User: The target is large ribosomal subunit protein eL30 from Aeropyrum pernix: MSVEKALKDLVKTGVYAMGFKQSLKAVKAGEAKAIVIAENTPPELRRKLEYYAKLAGIPIIVYRGTRMDMGLVMGRRHGVSVLAVIDEGSSRILEQAEEA

The starting nanobody is: EVQLVESGGGVVQPGGSLRLSCAASGFTSRNRNHYWYRQAAGIERELIASIFDSGEEVYVDSVKGRFTISRDNSENTMYLQMNSLRAEDTGLYYCAKRVRVPLGGGGGFRIYLYWGQGTLVTVSS

Every structure and binding verdict here comes from computation rather than measurement. How does H34S+R110K+I111V compare with the starting design in predicted affinity?

Expert: The binder's His34, in CDR1, has no steady contact. In CDR3, Arg110 forms salt bridges with target Asp87 and Glu88, while Ile111 lies against target Lys33 and Leu94. The variant is predicted to outperform the start and is carried forward. Lys110 keeps both bridges and adds packing against Glu88, and Val111 gains a backbone hydrogen bond to it. The shorter side chains may seat the loop more closely, though no mutation is tested alone.

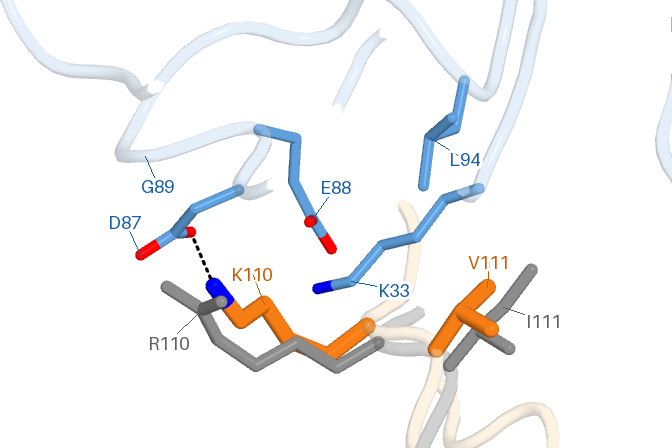
R110K and I111V near target Lys33, Asp87, Glu88 and Leu94, with old side chains gray, new ones orange and target residues blue. These views use one predicted model apiece and draw its polar contacts as dashes; the description keeps to bonds found in a majority of the models.

User: Explain briefly how Y35R+R98K+K110Q changes binding.

Expert: The binder's Tyr35 (CDR1) and Arg98 (CDR3) both hydrogen-bond to the backbone of target Ala56, and Lys110 pairs with target Asp87 and Glu88. The mutations sharply erode predicted binding, and no reliable pose emerges. Disturbing both bonds while neutralizing Lys110 probably loosens two anchors at once.

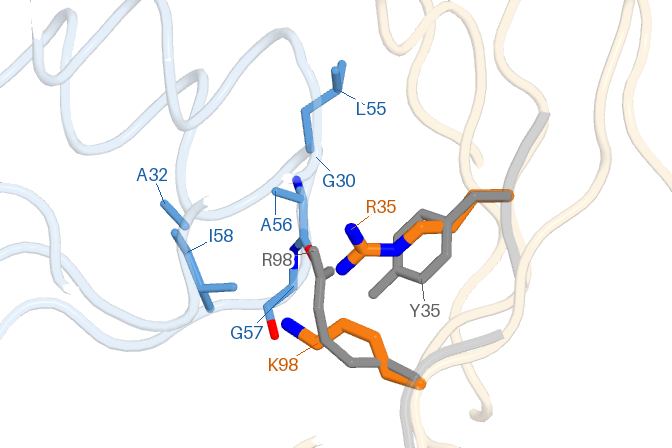
R98K and Y35R overlaid on the earlier pose, near target Leu55, Ala56 and Gly57.

User: Is Y35K+Y59H+G108D predicted to bind better or worse?

Expert: Binder Tyr35 rests on target Ala56, the backbone of Tyr59 (CDR2) bonds to target Tyr51, and Gly108 (CDR3) grazes target Glu95. The prediction is far worse binding, with no dependable placement. Lysine lacks tyrosine's flat packing surface, and aspartate may repel Glu95.

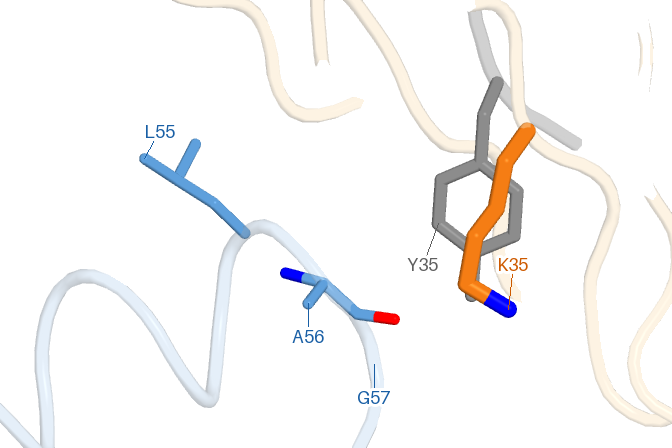
Y35K beside target Leu55, Ala56 and Gly57.

User: What does N33V+G107Q+G108D do to binding?

Expert: The binder's contacts here are light: Asn33 (CDR1) with target Gly57, Gly107 with target Arg92 and Glu95, and Gly108 with Glu95. Modelled binding weakens greatly, and the pose is uncertain. Such faint contacts don't explain the loss, but CDR3 may need glycine's flexibility here.

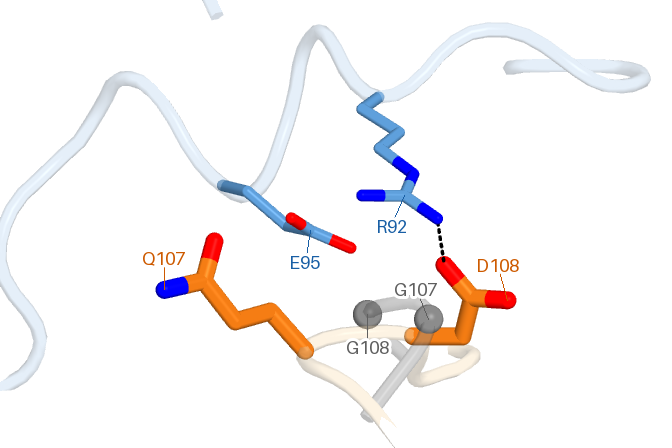
G107Q and G108D near target Arg92 and Glu95.

User: How does F52M+Y59F+R98N compare with the best design so far?

Expert: In the binder's CDR2, Phe52 covers target Gly57 and the Tyr59 backbone bonds to target Tyr51, while Arg98 in CDR3 bonds to target Ala56. Predicted affinity falls far short, without a settled pose. Asparagine may lack arginine's reach and bonding geometry, although the CDR2 mutations could contribute.

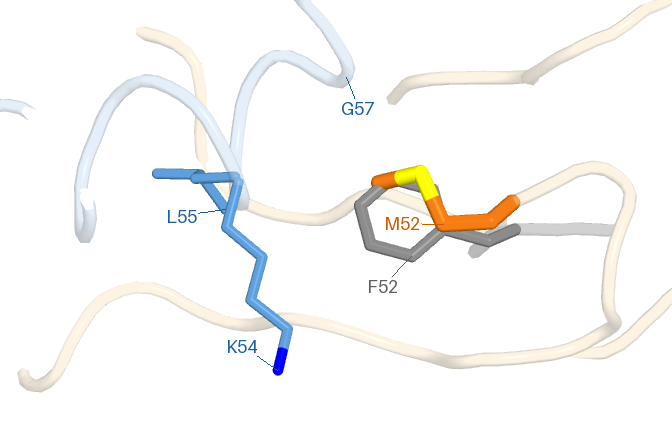
F52M beside target Lys54, Leu55 and Gly57.

User: Tell me how S50M+V58D+F109Y changes binding.

Expert: In CDR2, Ser50 hydrogen-bonds to the backbone of target Leu55, and Val58 leans on that leucine. In CDR3, Phe109 lies against target Leu94 and Glu95. Computed binding erodes severely, leaving no trustworthy arrangement. Methionine cannot supply serine's hydroxyl, and aspartate probably sits poorly against a hydrophobic leucine.

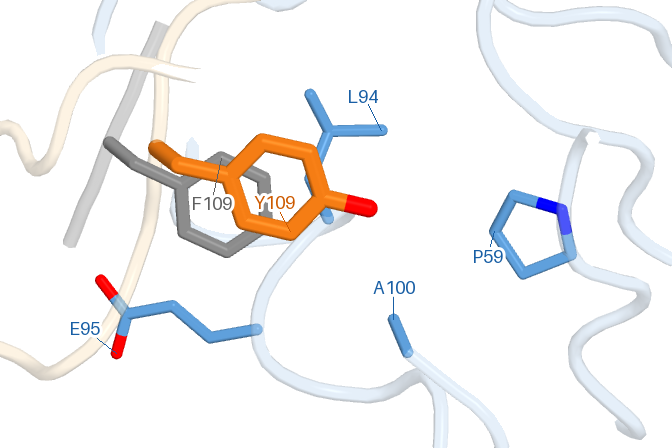
F109Y superimposed on the earlier pose, near target Leu94 and Glu95.

User: Is F52Y+G106Y+G107E predicted to bind better or worse?

Expert: Binder Phe52 sits on target Gly57, while Gly106 and Gly107 in CDR3 brush target Arg92, the latter also Glu95. The variant is expected to bind far worse, and its position is unresolved. Two large side chains may distort the glycine-rich loop, and the added hydroxyl at 52 may fit badly.

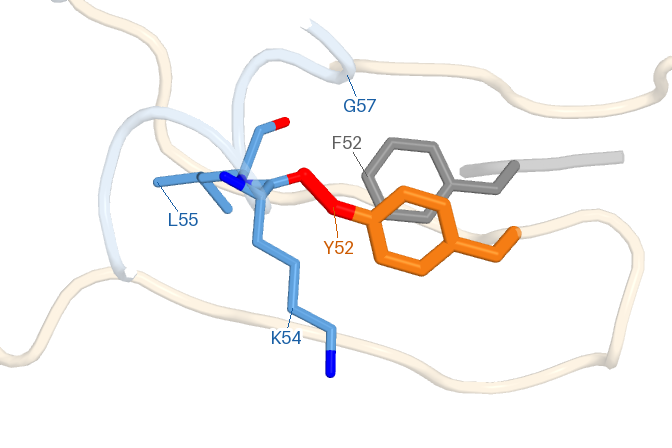
F52Y near target Lys54, Leu55 and Gly57.

User: What does R98Y+F109N do to binding?

Expert: Binder Arg98 bonds to the backbone of target Ala56, and Phe109 contacts target Leu94 and Glu95. The pair greatly weakens predicted binding, and no convincing complex forms. Tyrosine probably cannot reproduce arginine's bonding geometry, while small, polar asparagine offers Leu94 little to pack against.

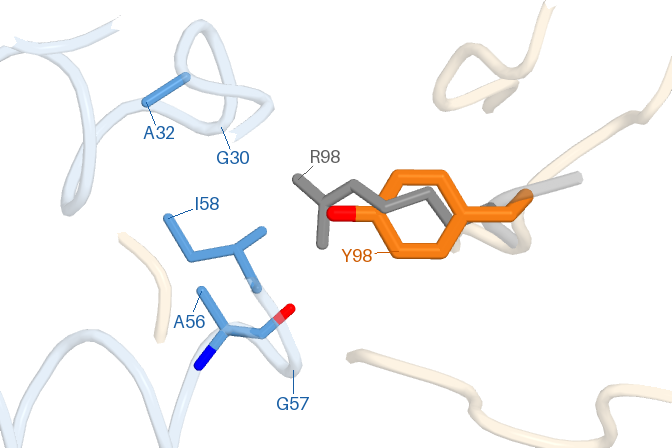
R98Y placed on the earlier pose, near target Gly30, Ala56 and Ile58.

User: How does R30S+G106S compare with the best design so far?

Expert: The binder's Arg30, in CDR1, has no stable partner, and Gly106 skims target Arg92. Predicted affinity matches closely, so the first variant remains the best design so far. Ser106 gains a hydrogen bond to Arg92, which may be worth little if it merely replaces bonds to water.

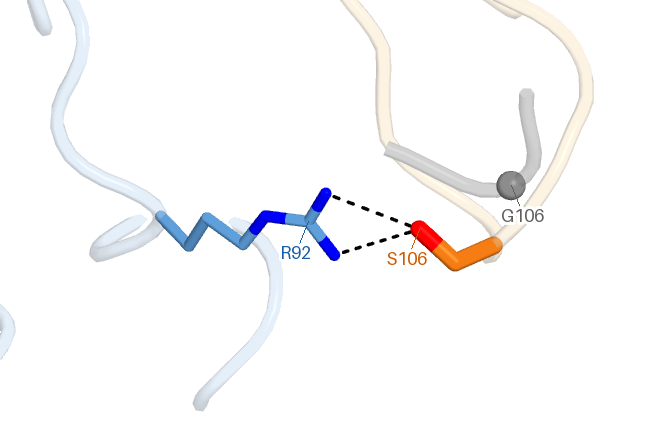
G106S beside target Arg92.

User: Explain how N31S+R32S changes binding.

Expert: Neither Asn31 nor Arg32, both in CDR1, touches the target consistently. The mutations boost predicted binding, and both are kept. The serines make no steady contact either, but binder Phe52 now also meets target Ala56. Smaller CDR1 residues may let neighboring loops settle differently, an indirect effect that the contacts cannot establish.

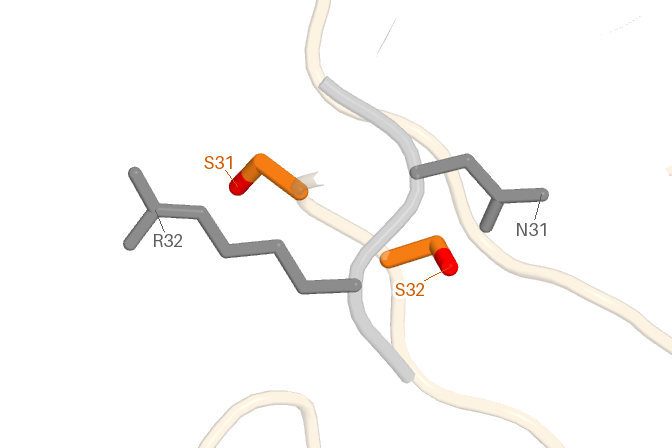
R32S and N31S, with the old binder overlaid on the new pose and no target residue close enough to draw.

User: Is N33D+R100L+K110G expected to bind better or worse?

Expert: Binder Asn33 grazes target Gly57. In CDR3, Arg100 forms a salt bridge with target Glu98, as Lys110 does with target Asp87 and Glu88. Binding is computed to be far worse, with no reliable pose. Removing two positive charges and adding a negative one probably spoils the match to these acidic residues.

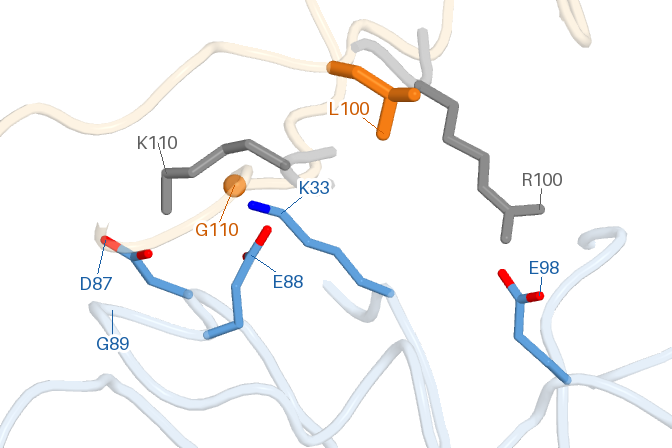
K110G and R100L overlaid on the earlier pose, near target Asp87, Glu88 and Glu98.

User: What does R98Y+G108Q do to binding?

Expert: In the best design so far, Arg98 only lightly touches target Lys33, Ala56, Gly57 and Ile58, and Gly108 brushes target Glu95. Predicted binding weakens sharply, and the placement is doubtful. Arginine may matter more than those contacts suggest, or losing the glycine may strain CDR3.

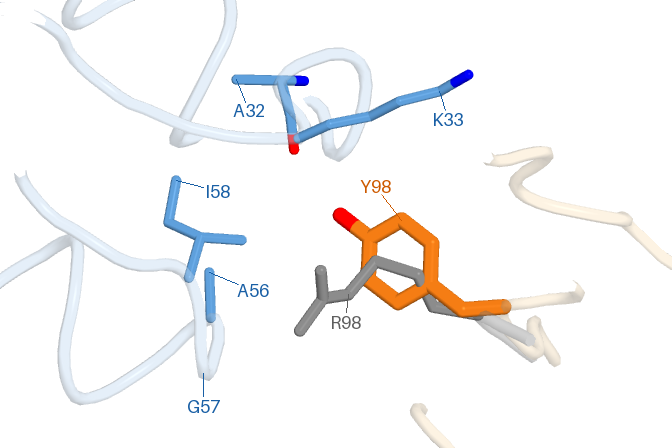
R98Y set on the earlier pose, near target Lys33, Ala56, Gly57 and Ile58.

User: How does R98D+R100Y+L113M compare in predicted affinity with the best design so far?

Expert: All three sit in CDR3: Arg98 skirts target Ala56 and its neighbors, Arg100 pairs with target Glu98, and Leu113 rests against target Lys33. The variant is predicted to fall far short, with no clear binding geometry. Tyrosine cannot keep the salt bridge, and aspartate probably suits the backbone oxygens around Ala56 poorly.

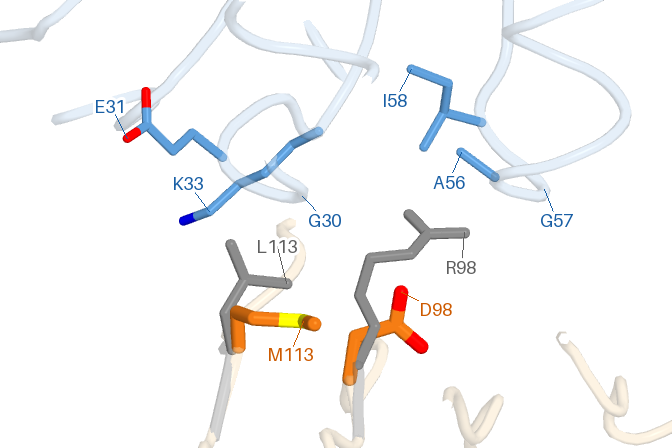
R98D and L113M superimposed on the earlier pose, near target Gly30, Lys33 and Ala56.

User: Describe how V58G+G106S+Y112K changes binding.

Expert: Binder Val58 leans on target Leu55, Gly106 skims target Arg92, and Tyr112 in CDR3 has no steady contact. The mutations boost modelled binding, and all three carry forward. Gly58 and Ser106 touch those partners only faintly, and Lys112 has none. Binder Phe52 shifts from target Ala56 to Leu55, and binder Lys110 no longer lies close to target Lys33. Repacking and reduced charge repulsion could explain the gain.

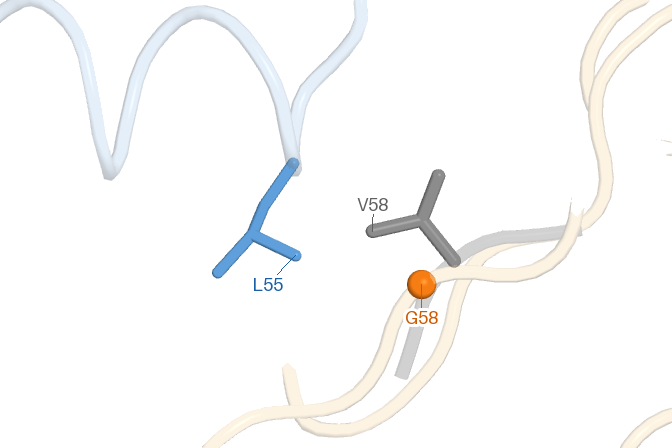
V58G beside target Leu55.

User: Is E56D+G58F+Y59S expected to bind better or worse?

Expert: These CDR2 residues make glancing contacts: Glu56 with target Lys54, Gly58 with target Leu55, and Tyr59 with target Tyr51 and Leu55. Predicted binding is worse. Phe58 packs against Lys54 and Leu55, but the shorter Asp56 loses contact, and binder Phe52 moves from Leu55 back to target Ala56. The new ring may displace a better arrangement.

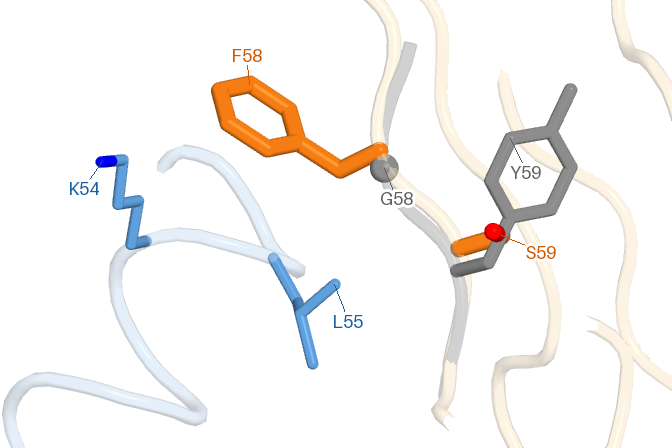
G58F and Y59S near target Lys54 and Leu55.

User: What does S50T+Y59F+V111P do to binding?

Expert: Binder Ser50 bonds to target Leu55, and Tyr59 grazes target Tyr51 and Leu55. Val111 packs against target Lys33 and Leu94, and its backbone hydrogen-bonds to target Lys33 and Glu88. Expected binding weakens. Thr50 keeps its bond and the Phe59 backbone gains one to Tyr51, but Pro111 loses both of its own. Binder Phe109 also loses its packing on target Leu94 and Glu95, and Phe52 leaves target Gly57. Proline, rigid and lacking a backbone NH, is a plausible cause, though its effect is not isolated.

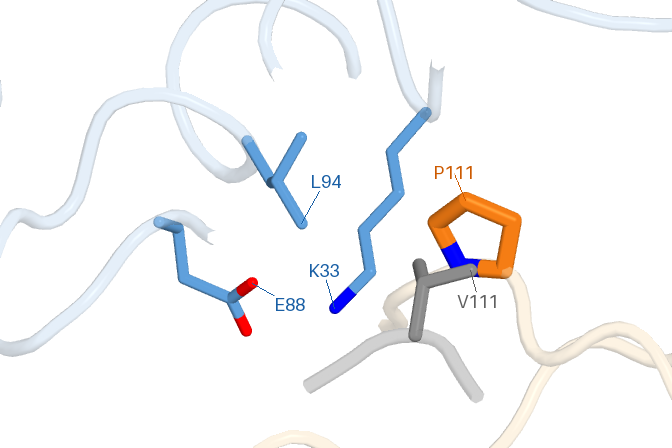
V111P near target Lys33, Glu88 and Leu94.

User: How does Y59F+F109Y+K110D compare with the best design so far?

Expert: Binder Tyr59 brushes target Tyr51 and Leu55, and Phe109 lies along target Leu94, Glu95 and Glu98. Lys110 rests on target Glu88 and bonds to the Gly89 backbone. Predicted affinity falls short. Phe59 again bonds to Tyr51 and Asp110 forms a salt bridge with target Lys33, but Tyr109 leaves the helix and binder Val111 loses its bond to Glu88. The reversed charge or the added hydroxyl may pull CDR3 out of place.

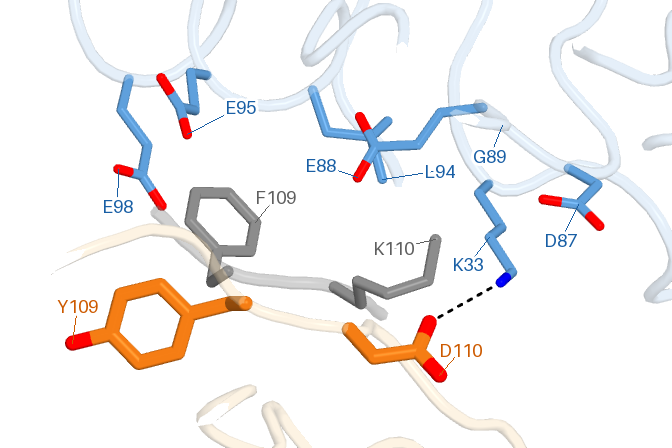
F109Y and K110D near target Lys33, Glu88, Leu94 and Glu95.

User: Explain how T28A+F52L+L113A changes binding.

Expert: The binder's Thr28, in CDR1, has no steady contact, Phe52 covers target Leu55 and Gly57, and Leu113 now sits on target Gly30. The mutations boost predicted binding and are kept. Leu52 still covers Gly57, neither alanine makes steady contact, and binder Arg98 gains a hydrogen bond to the Gly30 backbone. Trimming residue 113 may give that arginine room, though that mutation is never tried alone.

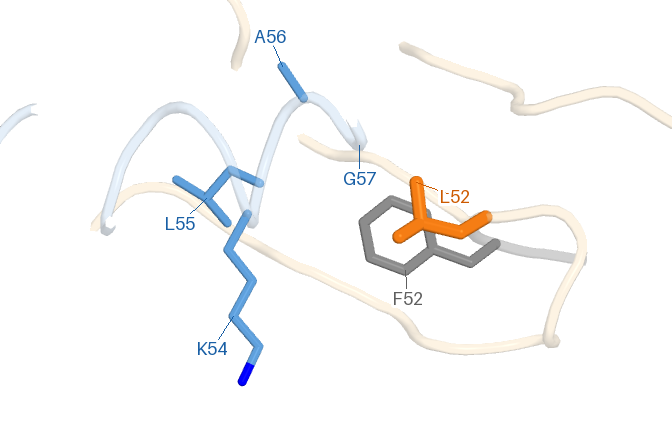
F52L beside target Lys54, Leu55, Ala56 and Gly57.

User: Which design comes out best overall?

Expert: It carries T28A+N31S+R32S+H34S+F52L+V58G+G106S+R110K+I111V+Y112K+L113A and is predicted to bind far better than the start, with a confidently modelled interface. Its sequence is: EVQLVESGGGVVQPGGSLRLSCAASGFASRSSNSYWYRQAAGIERELIASILDSGEEGYVDSVKGRFTISRDNSENTMYLQMNSLRAEDTGLYYCAKRVRVPLGGSGGFKVKAYWGQGTLVTVSS

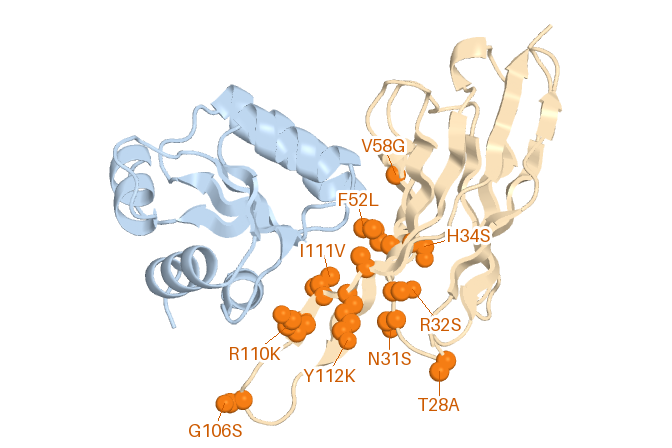
The whole final complex, with the target pale blue, the binder pale orange and side chains that differ from the start as orange spheres.

User: What does this target want from a binder?

Expert: The predictions favor hydrogen-bond donors facing the target's exposed backbone: binder Tyr35 to Ala56, Ser50 to Leu55, and Arg98 to Gly30 and Ala56. Hydrophobic binder residues Leu47 and Leu52 cover target Leu55 through Gly57, and framework Tyr37 and Trp115 cover target Gly30. Binder Glu44 and Glu56 pair with target Lys25 and Lys54.

In CDR3, they favor nonpolar Phe109 and Val111 against target Leu94, a backbone at 111 free to hydrogen-bond, and positive Arg100 and Lys110 facing target Glu98 and Glu88. Small side chains do well at binder positions 31, 32, 34, 58 and 113.

They disfavor replacing binder Tyr35, Arg98 or Phe109, removing the charges at 100 and 110, enlarging Gly107 or Gly108, and placing proline at 111. Each of these comes bundled with other mutations, so the individual lessons remain inferences.